The target is a bacterial protein containing an SCP2 domain, a fold commonly associated with lipid binding. Its site is a patch of strands and adjoining loops, where hydrophobic side chains lie among lysines, arginines and histidines. The binder is a nanobody, numbered sequentially along its chain and not by an antibody scheme. All structures and binding outcomes here are computed, and none is measured.

Target sequence: MAQMNSIPEEISQFLTQHSGHLDTIPQIINLAFSGERKPEAWHVRIPGKQIVRGFNKAAPVTVMLPHKTWKKLLKKDDNAMWRKALADGQIHIHGDKTATAAFAALFDKNGVAAAAS

Starting nanobody: DVQLVESGGGLVQPGGSLRLSCAASGDDFSYYLLGWYRQAPGKQRELVATIFFTGAANYADSVKGRFTISRDNAKNTVYLQMNSLRPEDTAVYYCNAVDLLNEDYQPYYWGQGTLVTVSS

Predicted structure:
Amino acid sequence: MAQMNSIPEEISQFLTQHSGHLDTIPQIINLAFSGERKPEAWHVRIPGKQIVRGFNKAAPVTVMLPHKTWKKLLKKDDNAMWRKALADGQIHIHGDKTATAAFAALFDKNGVAAAAS
Amino acid sequence: DVQLVESGGGLVQPGGSLRLSCAASGDDFSYYLLGWYRQAPGKQRELVATIFFTGAANYADSVKGRFTISRDNAKNTVYLQMNSLRPEDTAVYYCNAVDLLNEDYQPYYWGQGTLVTVSS
Repeated sequence: MAQMNSIPEEISQFLTQHSGHLDTIPQIINLAFSGERKPEAWHVRIPGKQIVRGFNKAAPVTVMLPHKTWKKLLKKDDNAMWRKALADGQIHIHGDKTATAAFAALFDKNGVAAAAS
Repeated sequence: DVQLVESGGGLVQPGGSLRLSCAASGDDFSYYLLGWYRQAPGKQRELVATIFFTGAANYADSVKGRFTISRDNAKNTVYLQMNSLRPEDTAVYYCNAVDLLNEDYQPYYWGQGTLVTVSS
């Protein structure tokens, strides 16, 4: 039986994949996932990893992408694929210029920090 | 109360163009996702296009390259430019609005629909 992750579980997975670099990005991030049916909007508070439904007006950055693209990128866990999706226009990062650059730079770093100690 | 009023539907020949408009009122739409869905007789309502307040848009595969969604945030109006129309585009087109600031359930609002008929 295939297990389907909820959007909060997917966001948690994303945060885990980048756990070594979360201090380099804004503490509040809006995330929106488009699809064939219901669009989904969420925000994340860092460092506590609080995942809350709906956008937050205080977030300096909003990240938008198709839900199918989001799931594929999470499964592959490969920053080169994130960079390609950005370059292809599949991922839209909107907001404060410093905050948007900081978020995009997450994908220029080596994956999860190897400091697993 | 949120109200959405569509206009611009009509009869057009294959290959023709139409521009749909939807005027939204009754709230601050700054953080709403606006969009268009369509429903042909006997079929389920399907997404056509959505647009965030940022201008970022998403399209169903069946309309990519032919349809363009846009919004005028000052007028609270969303548009759908439909080019190269085909008989399979015949449907009632519904304006849709979703409040993205809602922390619980995101309320969906629908217009009454405007009929688009594409035939020779």

In the starting complex, CDR1 rests Y31 on the target's K57 and L33 on its P39. CDR2 lies over the target's A32, F55, M64, H92 and H94, while CDR3 meets its K38, P39, A41, V52, F55 and K57. Substitutions always refer to the binder. Each mutant is made from, and compared with, the working design, meaning the best so far, which at first is the starting nanobody.

In the Y105D mutant, the binder's predicted hold on the target is about the same. This CDR3 tyrosine only grazes the target's R53, whereas aspartate forms a salt bridge with the target's K38. Exposed salt bridges often yield little, since both charges give up favorable contact with water. The substitution is not kept.

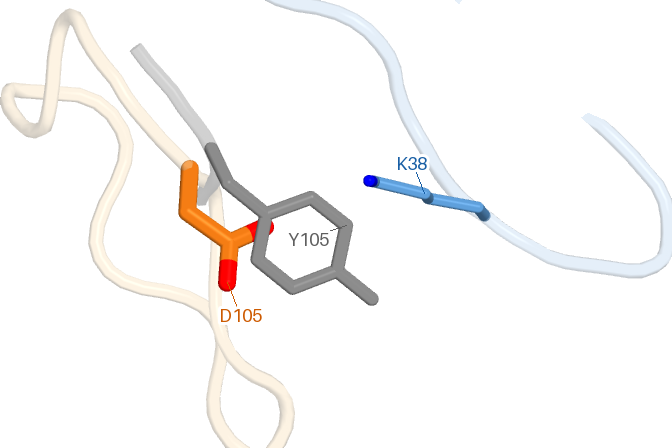
Y105D is shown with the target's K38, with the old side chain in gray, the new one in orange and target residues in blue. Throughout, dashed lines are the polar contacts of just the one model drawn; only those that persist from model to model count as bonds in the text.

With Y31H in CDR1 and Y108I in CDR3, predicted engagement of the target wanes. The original tyrosines lie against the target's K57 and its K38 and P39, respectively. The mutant cannot be placed reliably, so its contacts are unknown. Both replacements offer less flat surface to a lysine's carbon chain, but we cannot separate their effects.

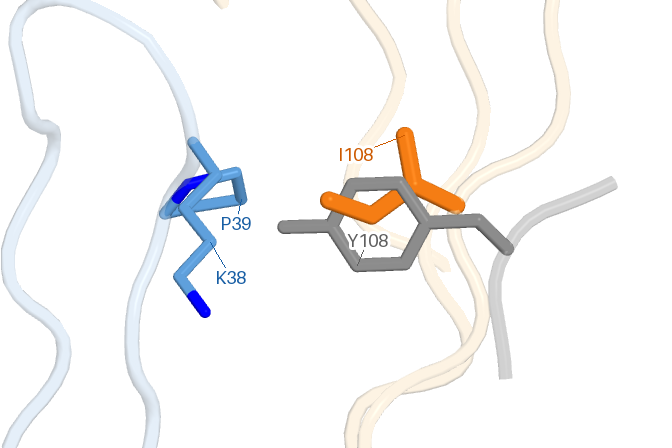
Y108I is shown with the target's K38 and P39.

For L101Y, the predicted outcome is essentially no change in affinity. The CDR3 leucine contacts the target's F55 and K57, and tyrosine keeps both while adding N56. Elsewhere, binder N58 gains a hydrogen bond to target S34, and binder Y31 leaves K57. Gains and losses may cancel, and the working design keeps its leucine.

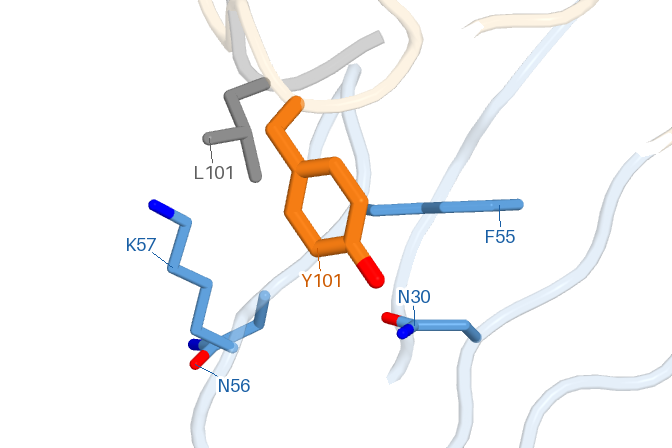
L101Y is shown with the target's N30, F55, N56 and K57.

When Y31R is paired with F53I, the modelled hold is far weaker. Binder Y31 had rested on target K57, and F53 of CDR2 on target F55. No dependable pose emerges. Arginine would bring like charge near the lysine, and isoleucine would remove an aromatic partner for F55, so either could contribute.

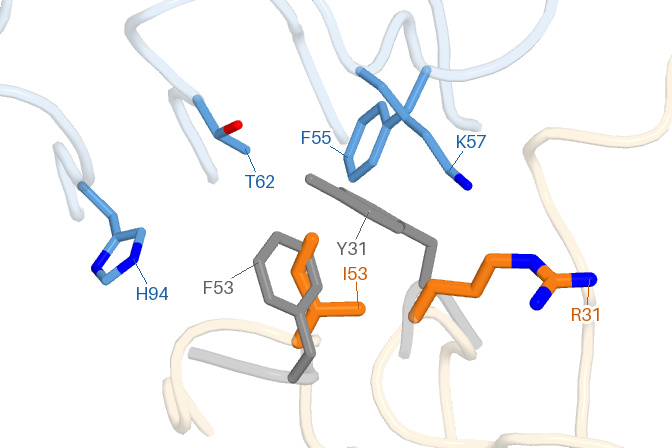
F53I and Y31R, laid onto the earlier design's pose, are shown with the target's F55, K57, T62 and H94.

Engagement by the Y108D mutant is predicted to persist much as before. The tyrosine's packing against the target's K38 and P39 gives way to a salt bridge with K38. Charge pairing apparently makes up for the lost ring, but with no net gain the substitution is set aside.

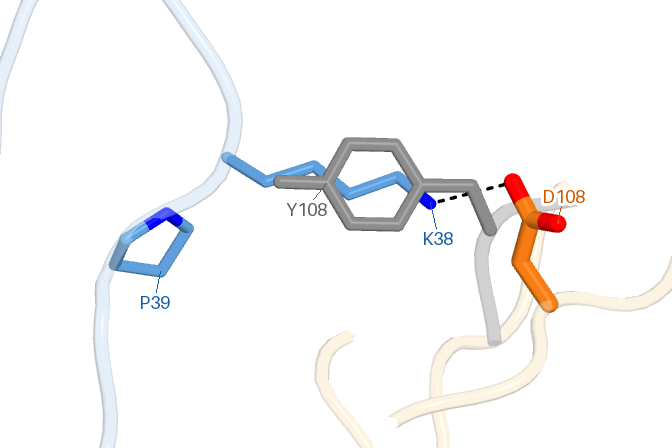
Y108D is shown with the target's K38 and P39.

For F52E in CDR2 together with Q106R in CDR3, the prediction is a large loss of affinity. The phenylalanine covers the target's A32 and M64, while the glutamine lightly brushes its P39 to A41, R53 and G54. The mutant's placement is uncertain. A carboxylate is poorly suited to the hydrophobic patch, and the new arginine might also be repelled by target R53.

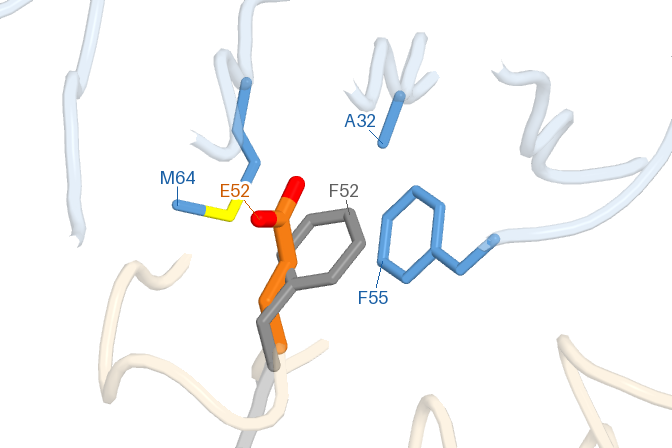
F52E, laid onto the earlier design's pose, is shown with the target's A32, F55 and M64.

In the mutant combining Y105D and Y108Q, the predicted hold is roughly unchanged. Both new side chains merely skim the target's K38, and position 108 no longer covers its P39. Meanwhile, binder Q106 settles against target R53. This stretch of CDR3 seems able to trade contacts at little cost, and neither substitution is kept.

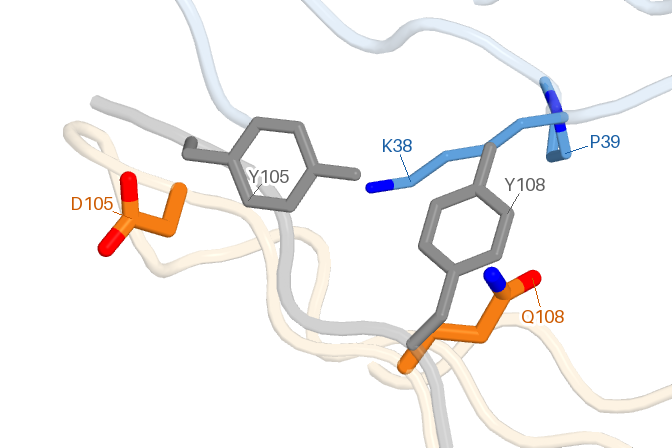
Y108Q and Y105D are shown with the target's K38 and P39.

With L100I alone, predicted engagement declines. This CDR3 leucine fits against the target's A41 and F55 and makes a backbone-to-backbone hydrogen bond with F55. The isoleucine mutant has no trustworthy pose. The two residues are isomers, so shape is the likely issue: isoleucine branches next to the backbone, which could disturb both the fit and the hydrogen bond.

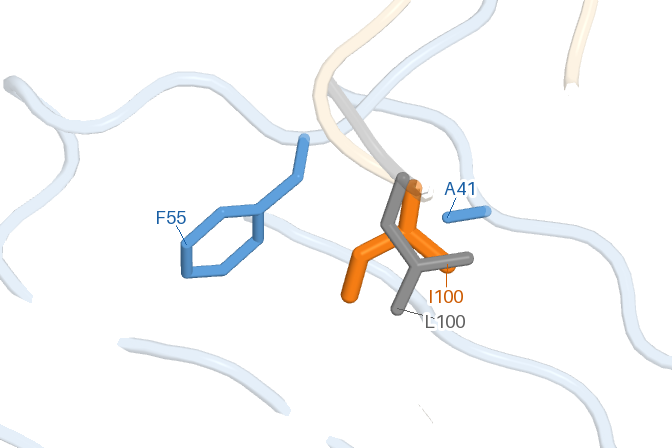
L100I is shown with the target's A41 and F55.

For F52M, L101M and Y108L together, the predicted outcome is a loss of affinity. The original residues contact the target's A32 and M64, its F55 and K57, and its K38 and P39, respectively. Their replacements are all hydrophobic, yet the complex cannot be modelled with confidence. Hydrophobicity alone seems insufficient, although no single substitution can be blamed.

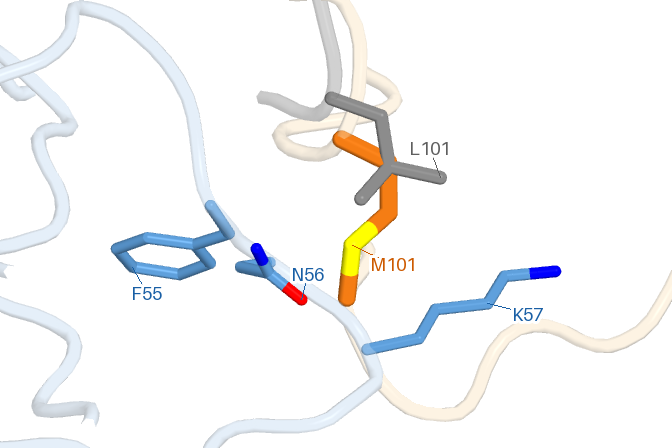
L101M is shown with the target's F55, N56 and K57.

In the mutant carrying F52Y and Y105D, the predicted hold is stronger. Binder Y52 keeps the target's A32 and M64 and also reaches its F55, while binder F53 gains contact with target T62. D105 finds no lasting partner here. Because Y105D alone made little difference, the tyrosine is the likelier source of the gain. Both substitutions enter the working design.

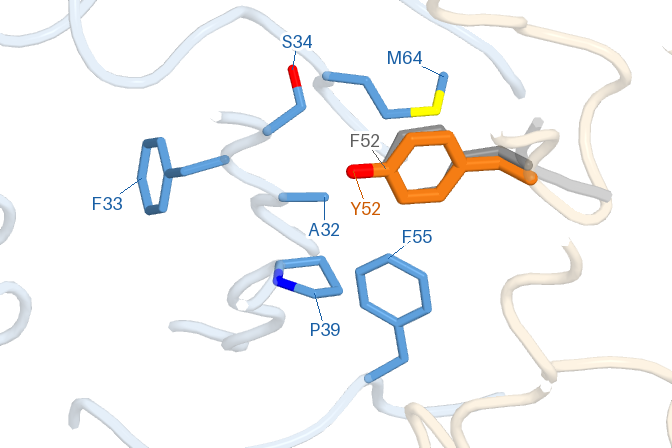
F52Y is shown with the target's A32, F33, S34, P39, F55 and M64.

With N58H in CDR2 and E103R in CDR3, computed engagement falls off. Position 58 exchanges a light touch on the target's S34 for packing on its P66. Position 103 loses its contact with target V52 and gains no steady replacement. The charge reversal may be unwelcome near a basic surface, but the histidine could share the responsibility.

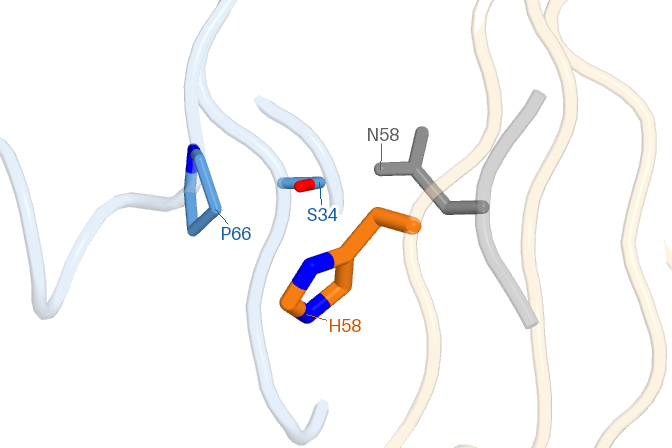
N58H is shown with the target's S34 and P66.

For the CDR3 substitutions V98F, N102D and Y108E, the predicted outcome is a gain of affinity. Valine had no regular partner, whereas phenylalanine reaches the target's P39, and aromatic rings stack well on proline. D102, like the asparagine before it, just grazes the target's R53 and G54. E108 gives up the tyrosine's contact with target K38. The new packing and the added negative charge may both help, and all three substitutions are carried forward.

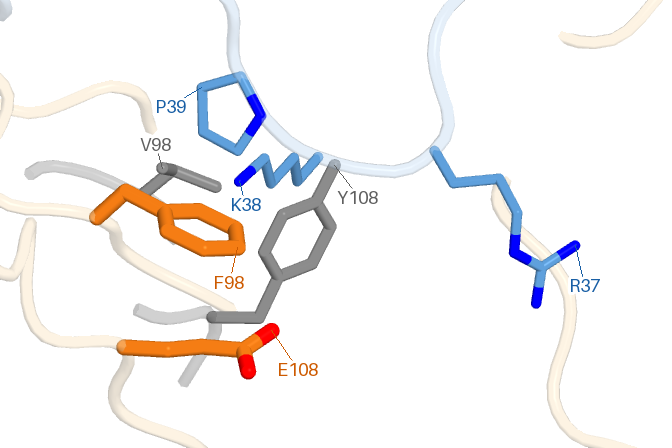
Y108E and V98F are shown with the target's R37, K38 and P39.

In the L33I and Y52I double mutant, the modelled hold is much weaker. Binder L33 had met the target's P39, and Y52 its A32, F55 and M64. No reliable pose remains. Isoleucine changes the branching at one position and removes a broad ring at the other, and either change could spoil a close fit.

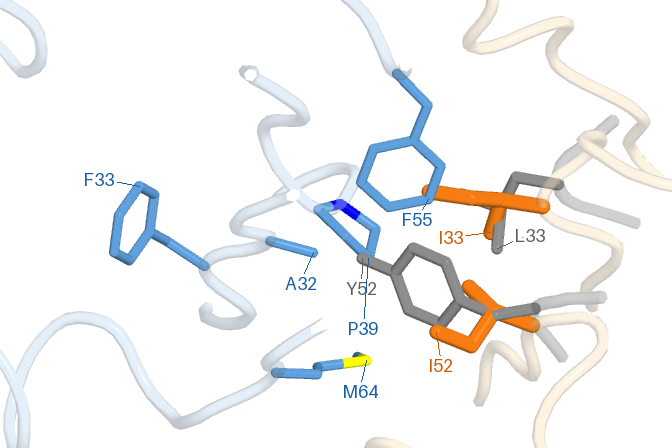
Y52I and L33I are shown with the target's A32, F33, P39, F55 and M64.

With F53Y, predicted engagement intensifies. The CDR2 ring still lies against the target's F55 and T62, and the tyrosine now also forms a hydrogen bond with T62. This substitution is tested alone, so the gain belongs to it, probably because a hydroxyl adds a polar contact without sacrificing packing. It joins the working design.

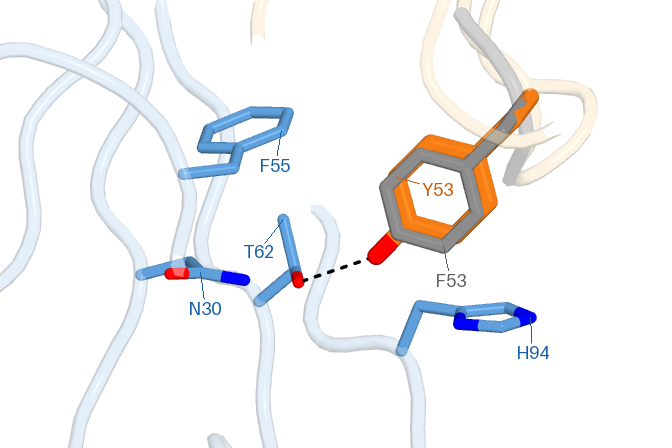
F53Y is shown with the target's N30, F55, T62 and H94.

For L33I with A57T, a large loss of affinity is predicted. Binder L33 sits on target P39, while A57 in CDR2 has no consistent contact, and the mutant's position is unresolved. L33I has now appeared in two large losses with different companions. That casts suspicion on it, although threonine could also crowd CDR2.

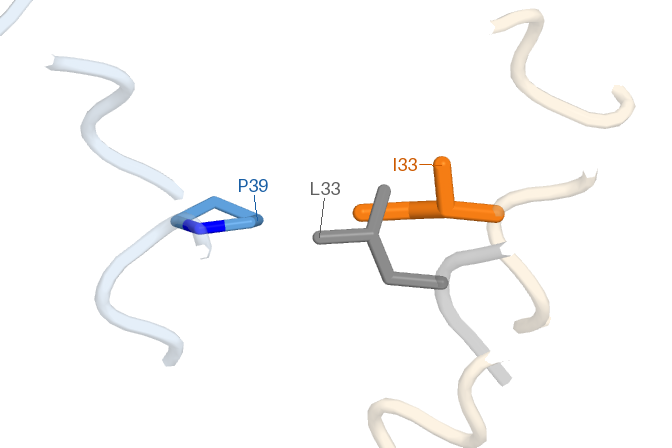
L33I is shown with the target's P39.

With Y31F, A56G and P107G, spread over the three CDRs, the predicted hold is far weaker. Position 31 leaves the target's K57 and only brushes its F55. Position 56 leaves the target's M64 and scarcely reaches its H92, while 107 has no steady contact before or after. The binder shifts: framework residues Y37 and Q44 meet target R37, and binder A57 makes a backbone hydrogen bond to H92. However, binder Y53 loses F55 and its bond to T62, and binder T54 loses M64. The new contacts apparently fail to repay these losses.

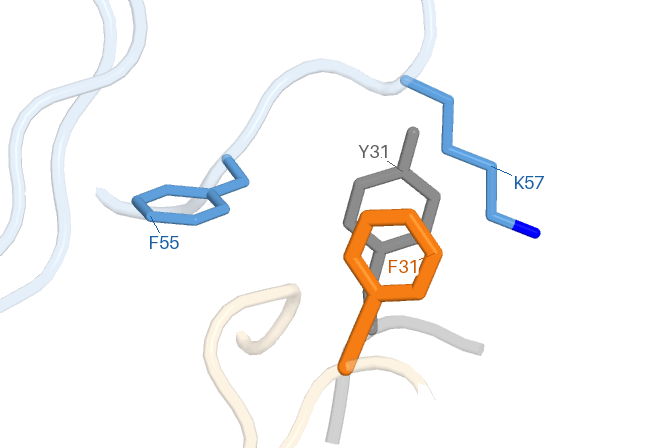
Y31F is shown with the target's F55 and K57.

With N96L and P107G, both in CDR3, modelled engagement strengthens. Asparagine had no stable contact, but leucine packs against the target's P39. Position 107 still has no partner, though glycine may loosen the loop. The binder shifts here too, and its framework Y37 hydrogen-bonds to the backbone of target G35 and lies along target R37 and K38. Binder Y31 and Y53 both leave target F55, and Y53's hydrogen bond to T62 disappears, so a useful contact can be surrendered when the whole pose changes. Both substitutions are kept, and neither can take sole credit.

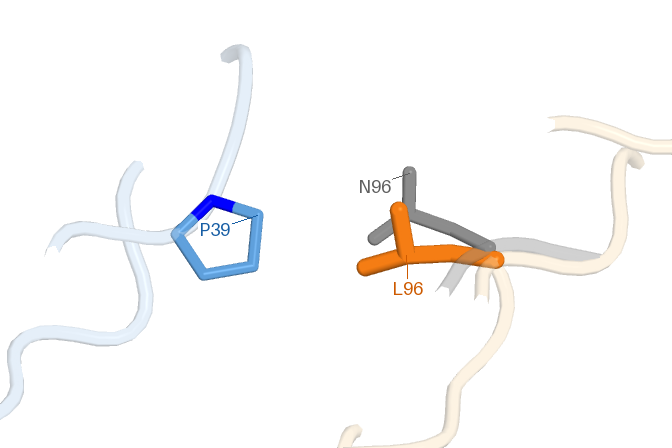
N96L is shown with the target's P39, with the old binder laid onto the new pose.

For T50N in CDR2 with D102I in CDR3, the predicted outcome is a steep loss of affinity. Threonine sits against the target's S34, which asparagine hardly reaches. Binder N58 also loses its hydrogen bond to S34 and its contact with target P66, and binder F98 leaves target E40. Position 102 remains marginal to the target's R53 and G54, but loses its charge. Disruption around S34 is a plausible cause, though it is not isolated.

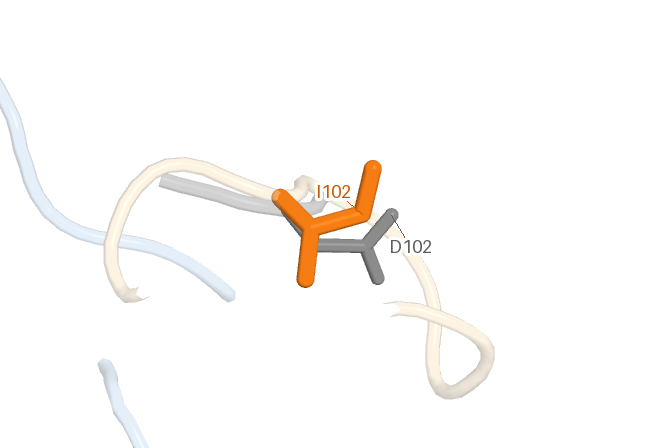
D102I is shown with no target residue close enough to be drawn.

In the mutant with L33S and Y52K, the predicted hold is far weaker. The leucine had covered the target's P39, and the tyrosine its A32 and M64. No credible pose is found. A small polar residue and a charged one would both be poor covers for these nonpolar surfaces.

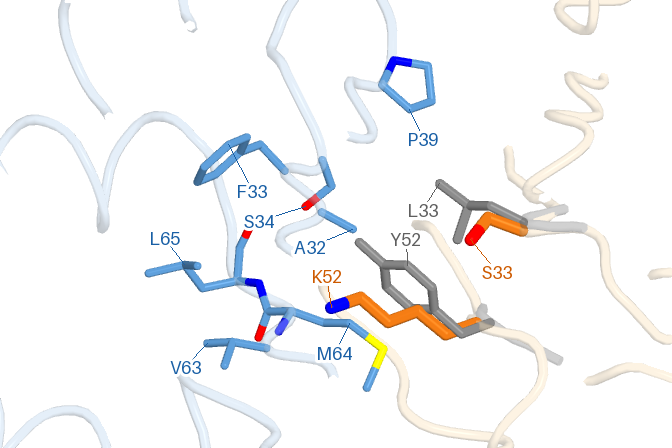
Y52K and L33S, laid onto the earlier design's pose, are shown with the target's A32, F33, S34, P39, V63, M64 and L65.

The best design overall carries F52Y, F53Y, N96L, V98F, N102D, Y105D, P107G and Y108E. It is predicted to bind far better than the starting nanobody, with a confidently modelled interface.

Final nanobody: DVQLVESGGGLVQPGGSLRLSCAASGDDFSYYLLGWYRQAPGKQRELVATIYYTGAANYADSVKGRFTISRDNAKNTVYLQMNSLRPEDTAVYYCLAFDLLDEDDQGEYWGQGTLVTVSS

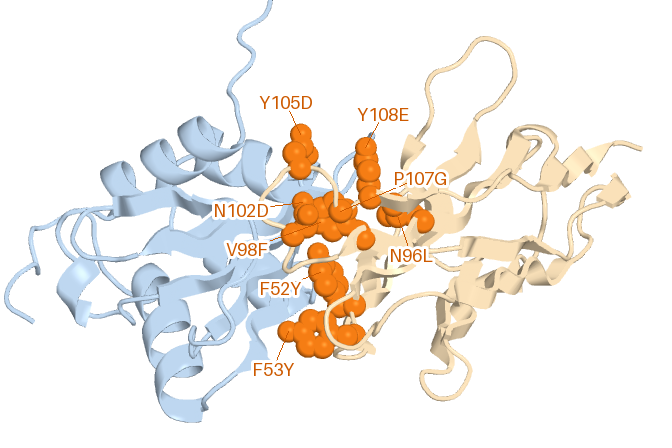
The whole final complex is shown with the target in pale blue, the binder in pale orange and the side chains that differ from the start as orange spheres.

What does this target want from a binder? The predictions favor well-shaped hydrophobic cover in three places. Target P39 takes binder L33, L96 and F98. The target's A32 and M64 take an aromatic ring at binder position 52, preferably tyrosine. Target F55 takes binder L100, with its backbone hydrogen bond, and either leucine or tyrosine at 101, while binder Y31 rests on the adjacent K57. Tyrosine at binder position 53 helps in the earlier pose, although its hydrogen bond does not survive the shift.

Around these patches, the predictions favor small or polar partners. Binder T50 and N58 meet target S34, and binder T54, A56 and A57 meet the target's H92 and H94. Framework Y37 and the backbone of L47 engage the target loop from G35 to K38. Acidic residues are accepted in CDR3, where D105 ends up forming salt bridges with the target's K38 and R53, although lone aspartate substitutions bring no clear gain.

The clearest thing to avoid in the binder is isoleucine at 100. The predictions also disfavor replacing L33 or Y31, removing the ring at 52, disturbing T50, and adding positive charge near this basic site. Those warnings come from combined substitutions, so they are less certain for any one position.